The target is the KTSC domain-containing protein, a bacterial protein of which this sequence may be a single domain.

Target sequence: MNIKDIVKDNKVRFVFYRQQHMYYEICCADGQKYTFPVPLEDVMDASLFAEEKAITYMRYIRKALDASTFVVSGCC
Starting binder, a 70-residue minibinder: NKKKKILIRMLRKKLKKNYKALKKAVKIKKKAEEEGDEEEEEEAERLIQRIAKIMSNIFLMIIKIILEDN

Computed backbone of the complex, before any changes:
């Protein structure tokens, strides 16, 4: 599974904001949708020391995928 | 790439400006909740979501730029 391709292909979409978290949704090829939060403080710090922030964001995506009983072959 | 760094800096400034607006909208919502003004609370919530969507678009643009290997 390639998290960079998930982000580049616009498979991640914003859903809503609540209590200092941005909530995103991953839409996978099987049509299942997975929601994950990103703390607003991580959003605000993303721009300057870029590689670590992108890695942190990808970890949120990974955690969301691992928490689902998602079939590996159905996710990008 | 110097053009990517300049673009990210511009996007970060825009992100910070929207963050200030978001904090104001959250305070407006809290005050409306305390006063029991449900109409103002809903209006503030819609504003919060609109600002957050703008911030998310900026954030995702920054991440996408970072992840491009050119």
């Amino acid at each position: 599974m390639n998290i960079k391709d998930i982000v580049k292909d616009n498979k991640v979409r914003f859903v809503f904001y609540r209590q200092q978290h941005m909530y995103y949704e991953i839409c996978c090829a099987d049509g299942q949708k997975y929601t994950f939060p990103v703390p607003l403080e991580d959003v605000m710090d993303a721009s300057l020391f870029a590689e670590e922030k992108a890695i942190t964001y990808m970890r949120y995506i990974r955690k969301a995928l691992d928490a689902s009983t998602f079939v590996v072959s159905g996710c990008c | 790439n110097k053009k990517k760094k300049i673009l990210i800096r511009m996007l970060r400034k825009k992100l910070k400006k929207n963050y200030k607006a978001l904090k104001k909208a959250v305070k407006i919502k809290k005050k409306a909740e305390e006063e029991g003004d449900e109409e103002e609370e809903e209006e503030a919530e819609r504003l919060i979501q609109r600002i957050a969507k703008i911030m998310s678009n900026i954030f995702l643009m920054i991440i996408k730029i970072i992840l491009e290997d050119n």

Every structure described here is a computer model, and each effect was judged by comparing how a structure-prediction model rated the interfaces; nothing was measured.

The first trial made three changes to the starting design: Leu22→Gln and Val26→Thr in the binder's first helix, and Met55→Asp in its second. Leu22 had rested against the target's Tyr17 and Met55 against the target's Met22, while Val26 had no steady partner. Taken together, the Leu22→Gln, Val26→Thr, Met55→Asp variant may well bind the target far less tightly than the incumbent, by prediction. The model gave no trustworthy placement, so there were no new contacts to read. A likely reason is that polar and charged groups replaced nonpolar ones facing Tyr17 and Met22, though the trial could not say which change mattered most. The starting design remained the incumbent.

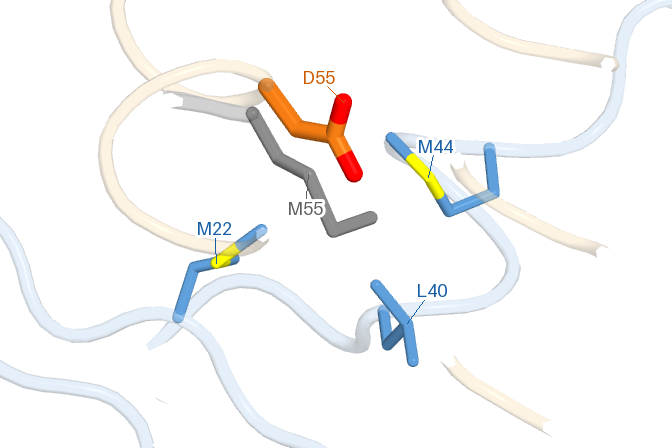
Met55→Asp on the binder, with the old side chain in gray, the new one in orange and the target's Met22, Leu40 and Met44 in blue. Throughout, dashed lines are the polar contacts of just the one model drawn; the description keeps to bonds found in a majority of the models.

The second trial made one change, Ser56→Gly, in the middle of the second helix. Ser56 had touched the target's Phe14 and Tyr24 and hydrogen-bonded to Tyr24. Taken on its own, Ser56→Gly appears to be binding-neutral in the prediction, and the incumbent stayed. Gly56 had no side chain to offer, but its backbone now hydrogen-bonded to Tyr24, which probably made up for the lost serine contacts. Nearby, the binder's Leu60 picked up the target's Val12 and Arg13, while Met55 let go of Met22.

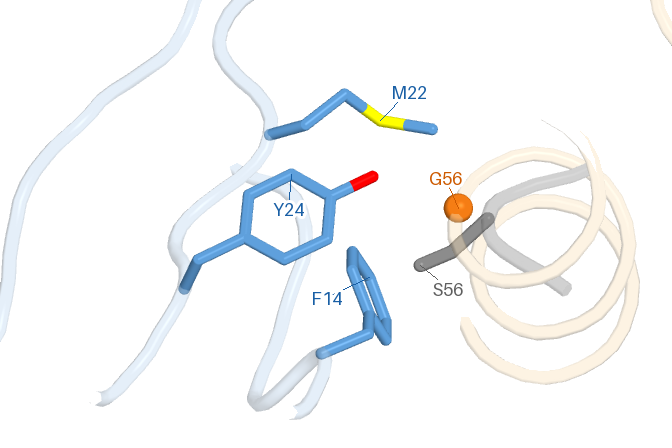
Ser56→Gly on the binder, beside the target's Phe14, Met22 and Tyr24.

The third trial changed Ala52→Glu, also in the second helix. Ala52 had been a small side chain set against the target's Phe14, Tyr17 and Met22. The Ala52→Glu variant of the binder loses a great deal of affinity, according to the prediction, and was not carried forward. The modelled complex was too uncertain to show where Glu52 went. The probable cause is a larger, negatively charged side chain arriving where a small nonpolar one had met mostly nonpolar and aromatic neighbors.

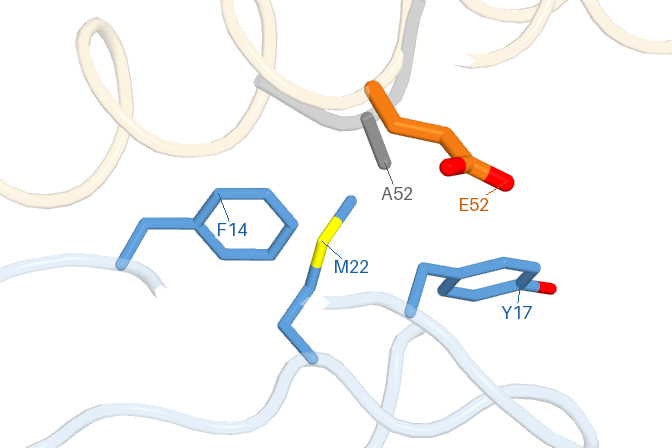
Ala52→Glu on the binder, facing the target's Phe14, Tyr17 and Met22.

The fourth trial combined Tyr19→Lys in the first helix with Ser56→Asn and Phe59→Tyr in the second. Tyr19 had lain against the target's Leu40 and Met44, Ser56 had its contacts with Phe14 and Tyr24, and Phe59 sat against Val43 and Tyr57. After these three changes, the binder will show a large predicted loss in affinity relative to the incumbent, which was kept. No reliable pose came out, so the new contacts are unknown. Lys19 would put a charge beside nonpolar Leu40 and Met44, a plausible contributor, but the three changes cannot be separated.

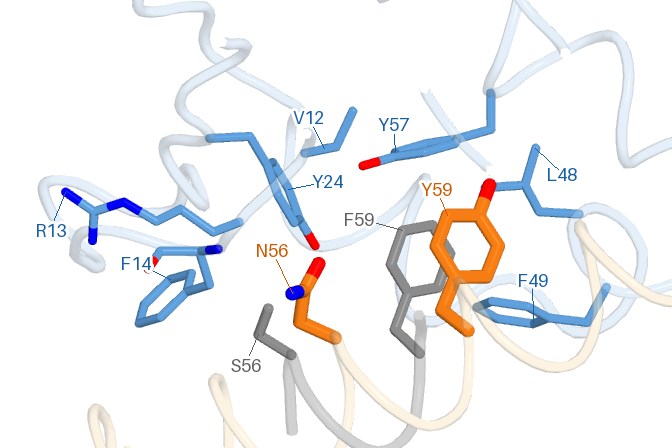
Ser56→Asn and Phe59→Tyr on the binder, with target residues including Phe14, Tyr24 and Tyr57.

The fifth trial made three changes in the second helix: Ile48→Arg, Phe59→Ile and Leu60→Tyr. Ile48 had rested on the target's Tyr17, Phe59 on Val43 and Tyr57, and Leu60 on Tyr24 and Tyr57. Here's what the trio is predicted to do to this binder: it lowers affinity sharply. The incumbent stayed, and again the model could not settle on a placement. The charge brought in by Arg48 may have been costly where a nonpolar side chain had been in contact, but the trial does not isolate it.

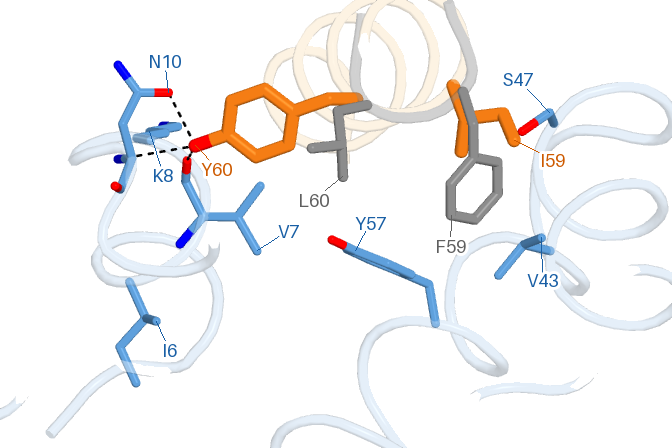
Phe59→Ile and Leu60→Tyr on the binder, near target residues including Val43, Ser47 and Tyr57.

The sixth trial changed Lys53→Arg, Ile62→Tyr and Glu68→Lys, all in the second helix. Lys53 had lain along the target's Phe14, Ile62 had no steady contact, and Glu68 only brushed Lys8. The triple variant is likely to bind the target about as well as the incumbent, on the model's evidence, so the incumbent was retained. Arg53 kept Phe14. Tyr62 reached the target's Ala46 and Ser47 and hydrogen-bonded to the backbone of Ala46, and the binder's Arg12 gained a hydrogen bond to the backbone of Ser47. Lys68 had no steady partner; swapping a negative charge for a positive one near Lys8 may have offset some of the gain.

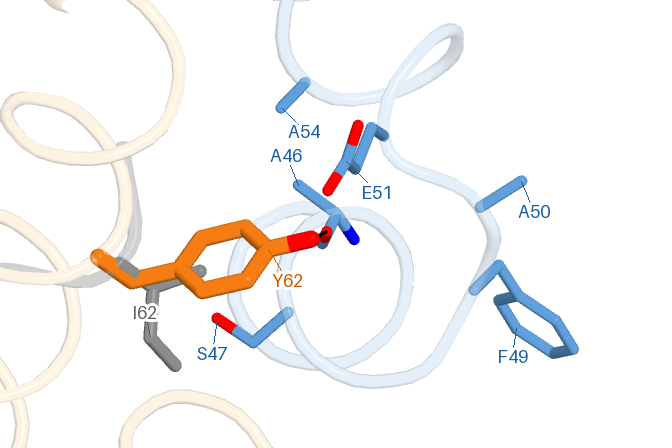
Ile62→Tyr on the binder, with target residues including Ala46, Ser47 and Ala50.

The seventh trial returned to position 56 with Ser56→Val. The serine still had its contacts with the target's Phe14 and Tyr24, including the hydrogen bond to Tyr24. Taken alone, the Ser56→Val variant may well bind the target much less tightly than the incumbent, as predicted, and it was dropped. Val56 touched Phe14, Met22 and Tyr24, so contact was not lacking. What it lost was the hydrogen bond to Tyr24, which valine's nonpolar side chain cannot make, and that is the likeliest reason.

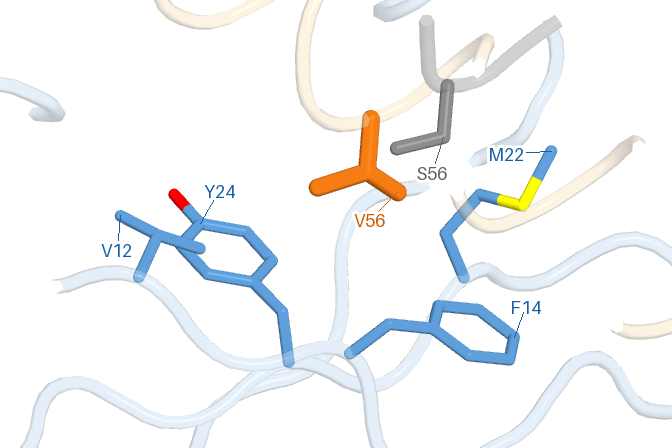
Ser56→Val on the binder, among the target's Val12, Phe14, Met22 and Tyr24.

The eighth trial combined Ala52→Met, Lys53→Pro and Phe59→Gln in the second helix. Ala52 had faced the target's Phe14, Tyr17 and Met22, Lys53 had faced Phe14, and Phe59 had faced Val43 and Tyr57. Taken together, these changes appear to disfavor binding strongly in the prediction, and the incumbent stayed. The pose was too doubtful to interpret. Gln59 would trade an aromatic side chain for a polar one against Val43 and Tyr57, which may be part of the problem, but the blame cannot be divided.

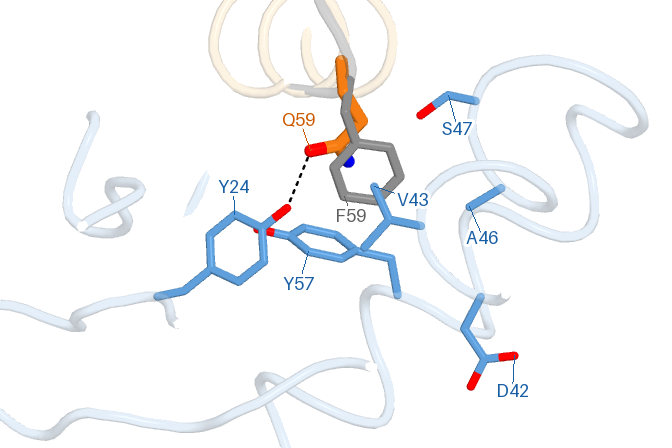
Phe59→Gln on the binder, near target residues including Val43, Ala46 and Tyr57.

The ninth trial changed Lys16→Pro in the first helix, and Phe59→Leu and Ile63→Val in the second. Lys16 had made only slight contact with the target's Met44, Phe59 had touched Val43 and Tyr57, and Ile63 had touched Ala54 and Tyr57. This variant of the binder keeps its affinity, by prediction, and the incumbent was unchanged. Leu59 held Val43 and Tyr57 and added Ala46 and Ser47, whereas Val63 made only light contacts and Pro16 none that lasted. Leucine is still a sizable nonpolar side chain, which probably helped it stand in for phenylalanine.

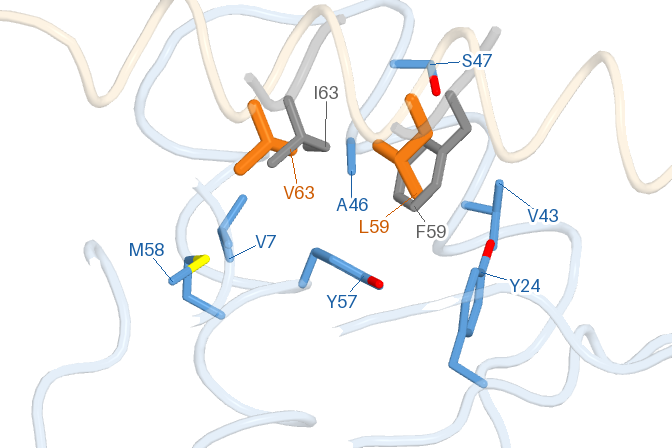
Phe59→Leu and Ile63→Val on the binder, with target residues including Val43, Ala54's neighbor Tyr57, and Met58.

The tenth trial changed Arg12→Leu and Leu15→Ile in the first helix, and Asp69→Glu near the end of the second. Arg12 had grazed the target's Leu48, Leu15 had rested on Met44, and Asp69 had no steady contact. After these changes, the binder will show predicted parity in affinity with the incumbent, which stayed in place. Leu12 settled against Ser47 and Leu48, Ile15 kept Met44, and Glu69 remained without a partner. The near-even result fits the mildness of two of the swaps: leucine and isoleucine are alike in size and polarity, and aspartate and glutamate share a charge.

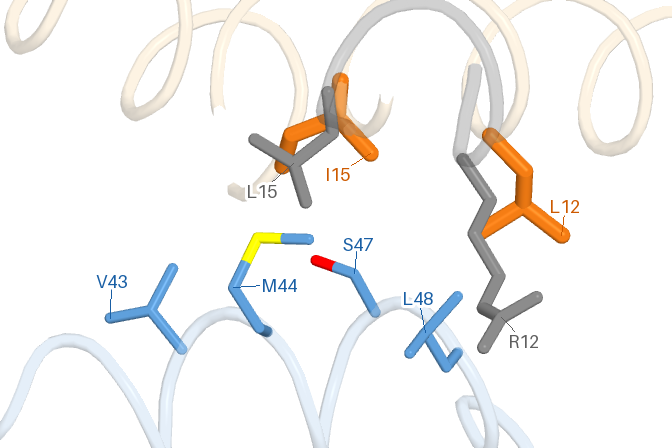
Arg12→Leu and Leu15→Ile on the binder, beside the target's Val43, Met44, Ser47 and Leu48.

The eleventh trial changed Lys53→Trp, Met55→Leu and Phe59→Met in the second helix. These positions had faced the target's Phe14, Met22, and Val43 with Tyr57, respectively. Here's what the three changes are predicted to do to this binder: they keep affinity essentially unchanged. The incumbent stayed. Trp53 still met Phe14, Leu55 made light contact with Met22, Leu40 and Met44, and Met59 held Val43 and Tyr57 while adding Tyr24 and Ser47. At positions 55 and 59, one nonpolar side chain replaced another, which may be why little was lost.

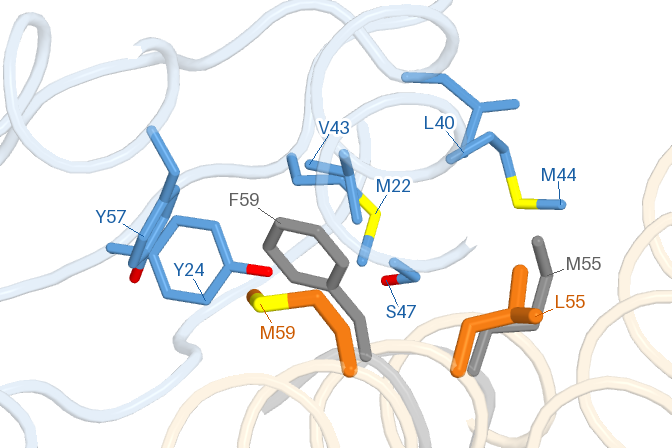
Met55→Leu and Phe59→Met on the binder, near target residues including Met22, Val43 and Tyr57.

The twelfth trial changed Arg12→Thr in the first helix, and Leu60→Gln and Glu68→Asp in the second. Arg12 had grazed the target's Leu48, Leu60 had lain against Tyr24 and Tyr57, and Glu68 had brushed Lys8. The triple variant is likely to bind the target more avidly than the incumbent, according to the model, and all three changes were carried forward. Gln60's side chain hydrogen-bonded to the backbone of Val12 and to Tyr57 while still touching Tyr24. Thr12 had no steady contact, and Asp68 still only brushed Lys8. The new hydrogen bonds, which leucine could not make, are a reasonable explanation, but the gain belongs to the set.

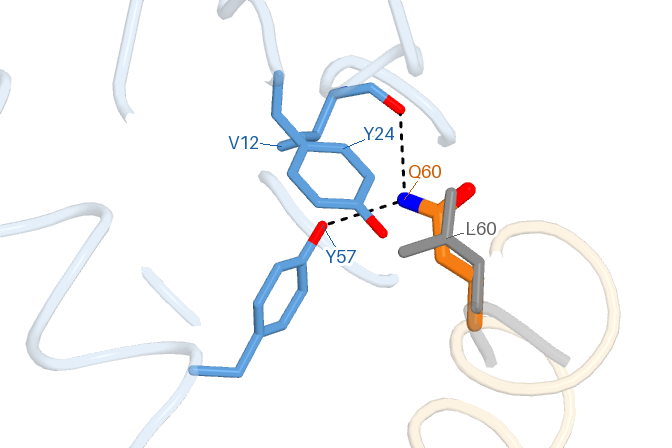
Leu60→Gln on the binder, with the target's Val12, Tyr24 and Tyr57.

The thirteenth trial made one change to this new incumbent, Lys16→Gln in the first helix. Lys16 had made slight contact with the target's Met44 and Ala46. Taken alone, the Lys16→Gln variant may well bind the target more tightly than the incumbent, the prediction suggests, and it became the new incumbent. Gln16 itself touched Met44 and Ser47 just as lightly. Elsewhere, the binder's Thr12 gained Ser47, and Met55 regained Met22. The contacts at position 16 explain little; removing a positive charge beside uncharged residues may have helped.

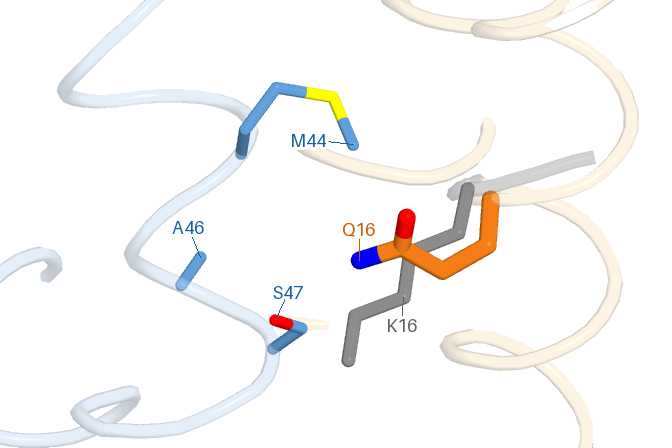
Lys16→Gln on the binder, beside the target's Met44, Ala46 and Ser47.

The fourteenth trial combined Ser56→Gly and Ile63→Leu in the second helix with Asn70→Gln in the loop at the binder's end. Ser56 had its hydrogen bond to the target's Tyr24, Ile63 touched Ala54 and Tyr57, and Asn70 had no steady contact. Taken together, these changes appear to disfavor binding, with a large predicted loss, and the incumbent stayed. Leu63 kept its partners and added Met58, and Gln70 lightly touched Lys4. Gly56, however, made only light contacts, without the backbone hydrogen bond to Tyr24 seen in the second trial. That absence is a possible reason, not a proven one.

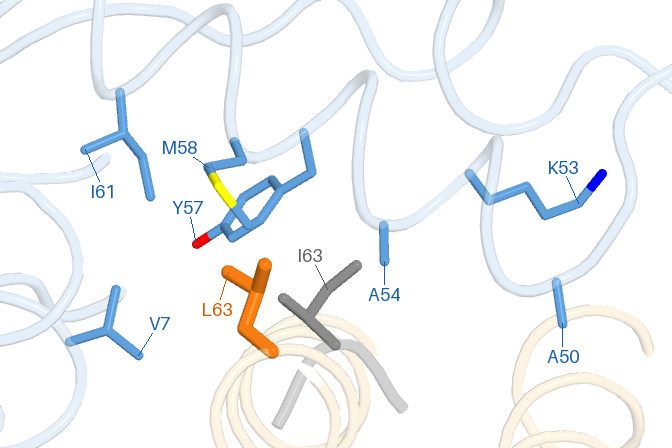
Ile63→Leu on the binder, with target residues including Ala54, Tyr57 and Met58.

The fifteenth trial changed Leu15→Ala in the first helix, and Lys53→Ala and Asp68→Val in the second. Leu15 had rested on the target's Val43 and Met44 and Lys53 on Phe14, while Asp68 had no steady contact. This variant of the binder loses much of its affinity, by prediction, and was set aside. Ala15 kept only a light touch on Met44, Ala53 still met Phe14, and Val68 brushed Lys8. The smaller side chain at position 15 gave up nonpolar contact, a likely factor, though the other two changes may have contributed.

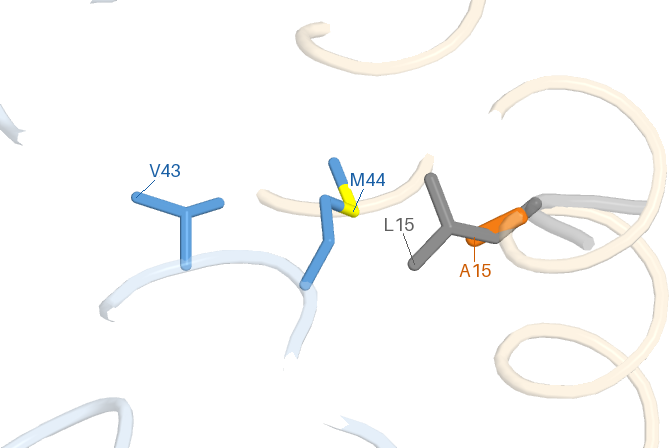
Leu15→Ala on the binder, facing the target's Val43 and Met44.

The sixteenth trial changed Tyr19→Phe in the first helix, and Gln49→Phe and Lys53→Val in the second. Tyr19 had touched the target's Leu40 and Met44, and Lys53 had touched Phe14. Gln49 had lain against Tyr17, with its side chain hydrogen-bonded to that residue's backbone. After these changes, the binder will show a large predicted loss in affinity relative to the incumbent, which was retained. Phe19 and Val53 kept their old partners, but Phe49 moved to Phe14. Phenylalanine's side chain cannot replace glutamine's hydrogen bond, which probably accounts for part of the loss.

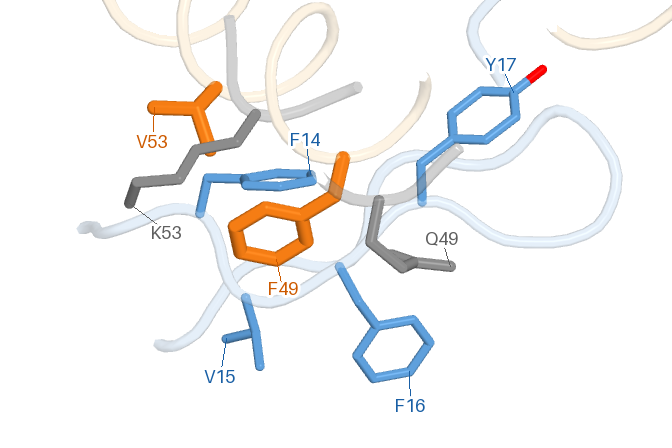
Gln49→Phe and Lys53→Val on the binder, near the target's Phe14, Val15, Phe16 and Tyr17.

The seventeenth trial combined Thr12→Lys in the first helix with Ala52→Met and Phe59→Tyr in the second. Thr12 had rested on the target's Ser47, Ala52 on Tyr17 and Met22, and Phe59 on Val43, Ala46 and Tyr57. Here's what the three changes are predicted to do to this binder: they lower affinity greatly. The incumbent stayed, and the model could not place the variant with confidence. Methionine is much bulkier than the alanine it replaced, so crowding at position 52 is one possibility among three.

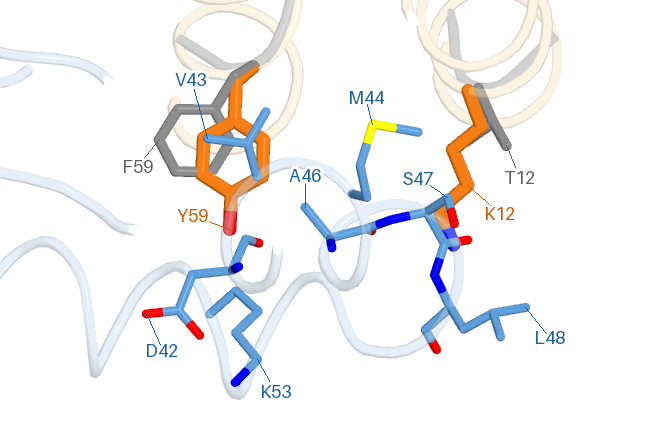
Thr12→Lys and Phe59→Tyr on the binder, laid onto the earlier design's pose, with target residues including Val43, Ala46 and Ser47.

The eighteenth trial made one change, Ser56→Ala. Ser56 had touched the target's Phe14 and Tyr24 and hydrogen-bonded to Tyr24. The Ser56→Ala variant is likely to bind the target less avidly than the incumbent, in the model's estimate, and it was not kept. Ala56 still met Phe14 but lost Tyr24 altogether. Since alanine is close to serine in size, the missing hydrogen bond is the more likely cause. Contacts also shifted elsewhere, including the loss of Met22 by the binder's Met55.

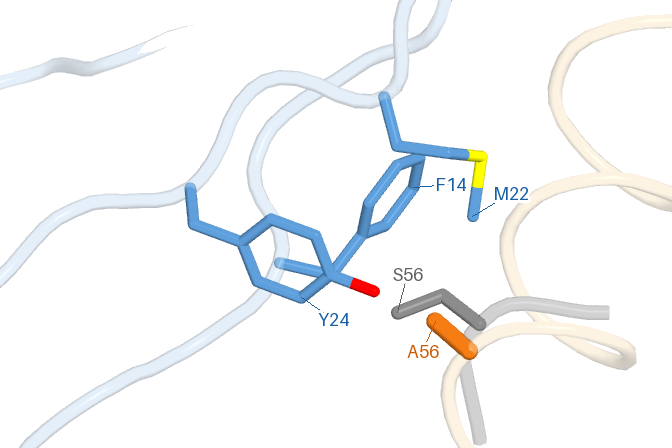
Ser56→Ala on the binder, beside the target's Phe14, Met22 and Tyr24.

The nineteenth trial combined Ser56→Gly and Ile66→Val in the second helix with Asn70→Gln in the end loop. Ser56 had its usual hold on the target's Phe14 and Tyr24, Ile66 touched Ala50, Glu51 and Ala54, and Asn70 had no steady contact. Taken together, these changes may well bind the target more tightly than the incumbent, by prediction, and all three were carried forward. Gly56's backbone hydrogen-bonded to Tyr24, Val66 kept all three of Ile66's partners, and Gln70 hydrogen-bonded to Lys4. The two polar links plausibly helped. The fourteenth trial shared two of these changes but had Leu63 instead of Val66, so the outcome depended on the combination.

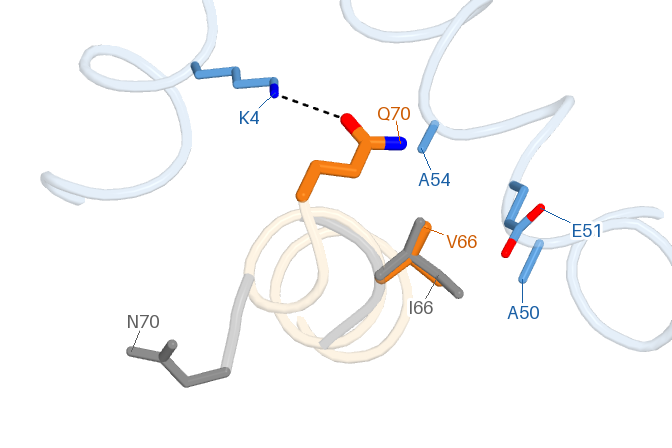
Ile66→Val and Asn70→Gln on the binder, with the target's Lys4, Ala50, Glu51 and Ala54.

That variant was the overall best, with a predicted affinity far above that of the starting design. It carried Thr12, Gln16, Gly56, Gln60, Val66, Asp68 and Gln70.

Final binder: NKKKKILIRMLTKKLQKNYKALKKAVKIKKKAEEEGDEEEEEEAERLIQRIAKIMGNIFQMIIKIVLDDQ

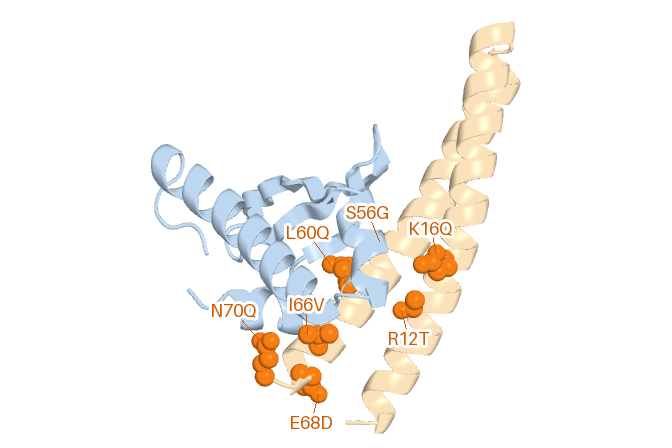
The whole final complex, with the target in pale blue, the binder in pale orange and the side chains that differ from the start as orange spheres.

For this target, the predictions favor a two-helix binder with a largely nonpolar contact face. On the first helix, Leu15 and Tyr19 met the target's Val43, Met44 and Leu40, and Leu22 met Tyr17. Isoleucine was tolerated at 15, while sets containing alanine there, or a change at 19 or 22, fared much worse. On the second helix, Ile48, Met55, Phe59 and Ile63 carried more of this surface. Position 59 tolerated leucine or methionine, but sets with tyrosine, isoleucine or glutamine there did poorly. Position 52 is best kept small: glutamate alone was sharply unfavorable, and both sets with methionine failed to hold affinity.

A few polar contacts deserve equal care. Position 56 should keep a hydrogen bond to the target's Tyr24, through serine's side chain or glycine's backbone; alanine and valine lost it and were predicted to bind less well. Gln49 is worth keeping for its bond to the backbone of Tyr17, and Gln60 for its bonds to Val12 and Tyr57, although neither was tested alone. At the edge, glutamine at 16 was favored over lysine, and glutamine at 70 could reach Lys4, with its own share of the gain unresolved. Position 53 gave no simple rule, since its variants kept Phe14 wherever the pose could be read, yet their sets diverged widely. Above all, the predictions advise against putting charge into the nonpolar face or trading away a hydrogen bond merely to gain contact.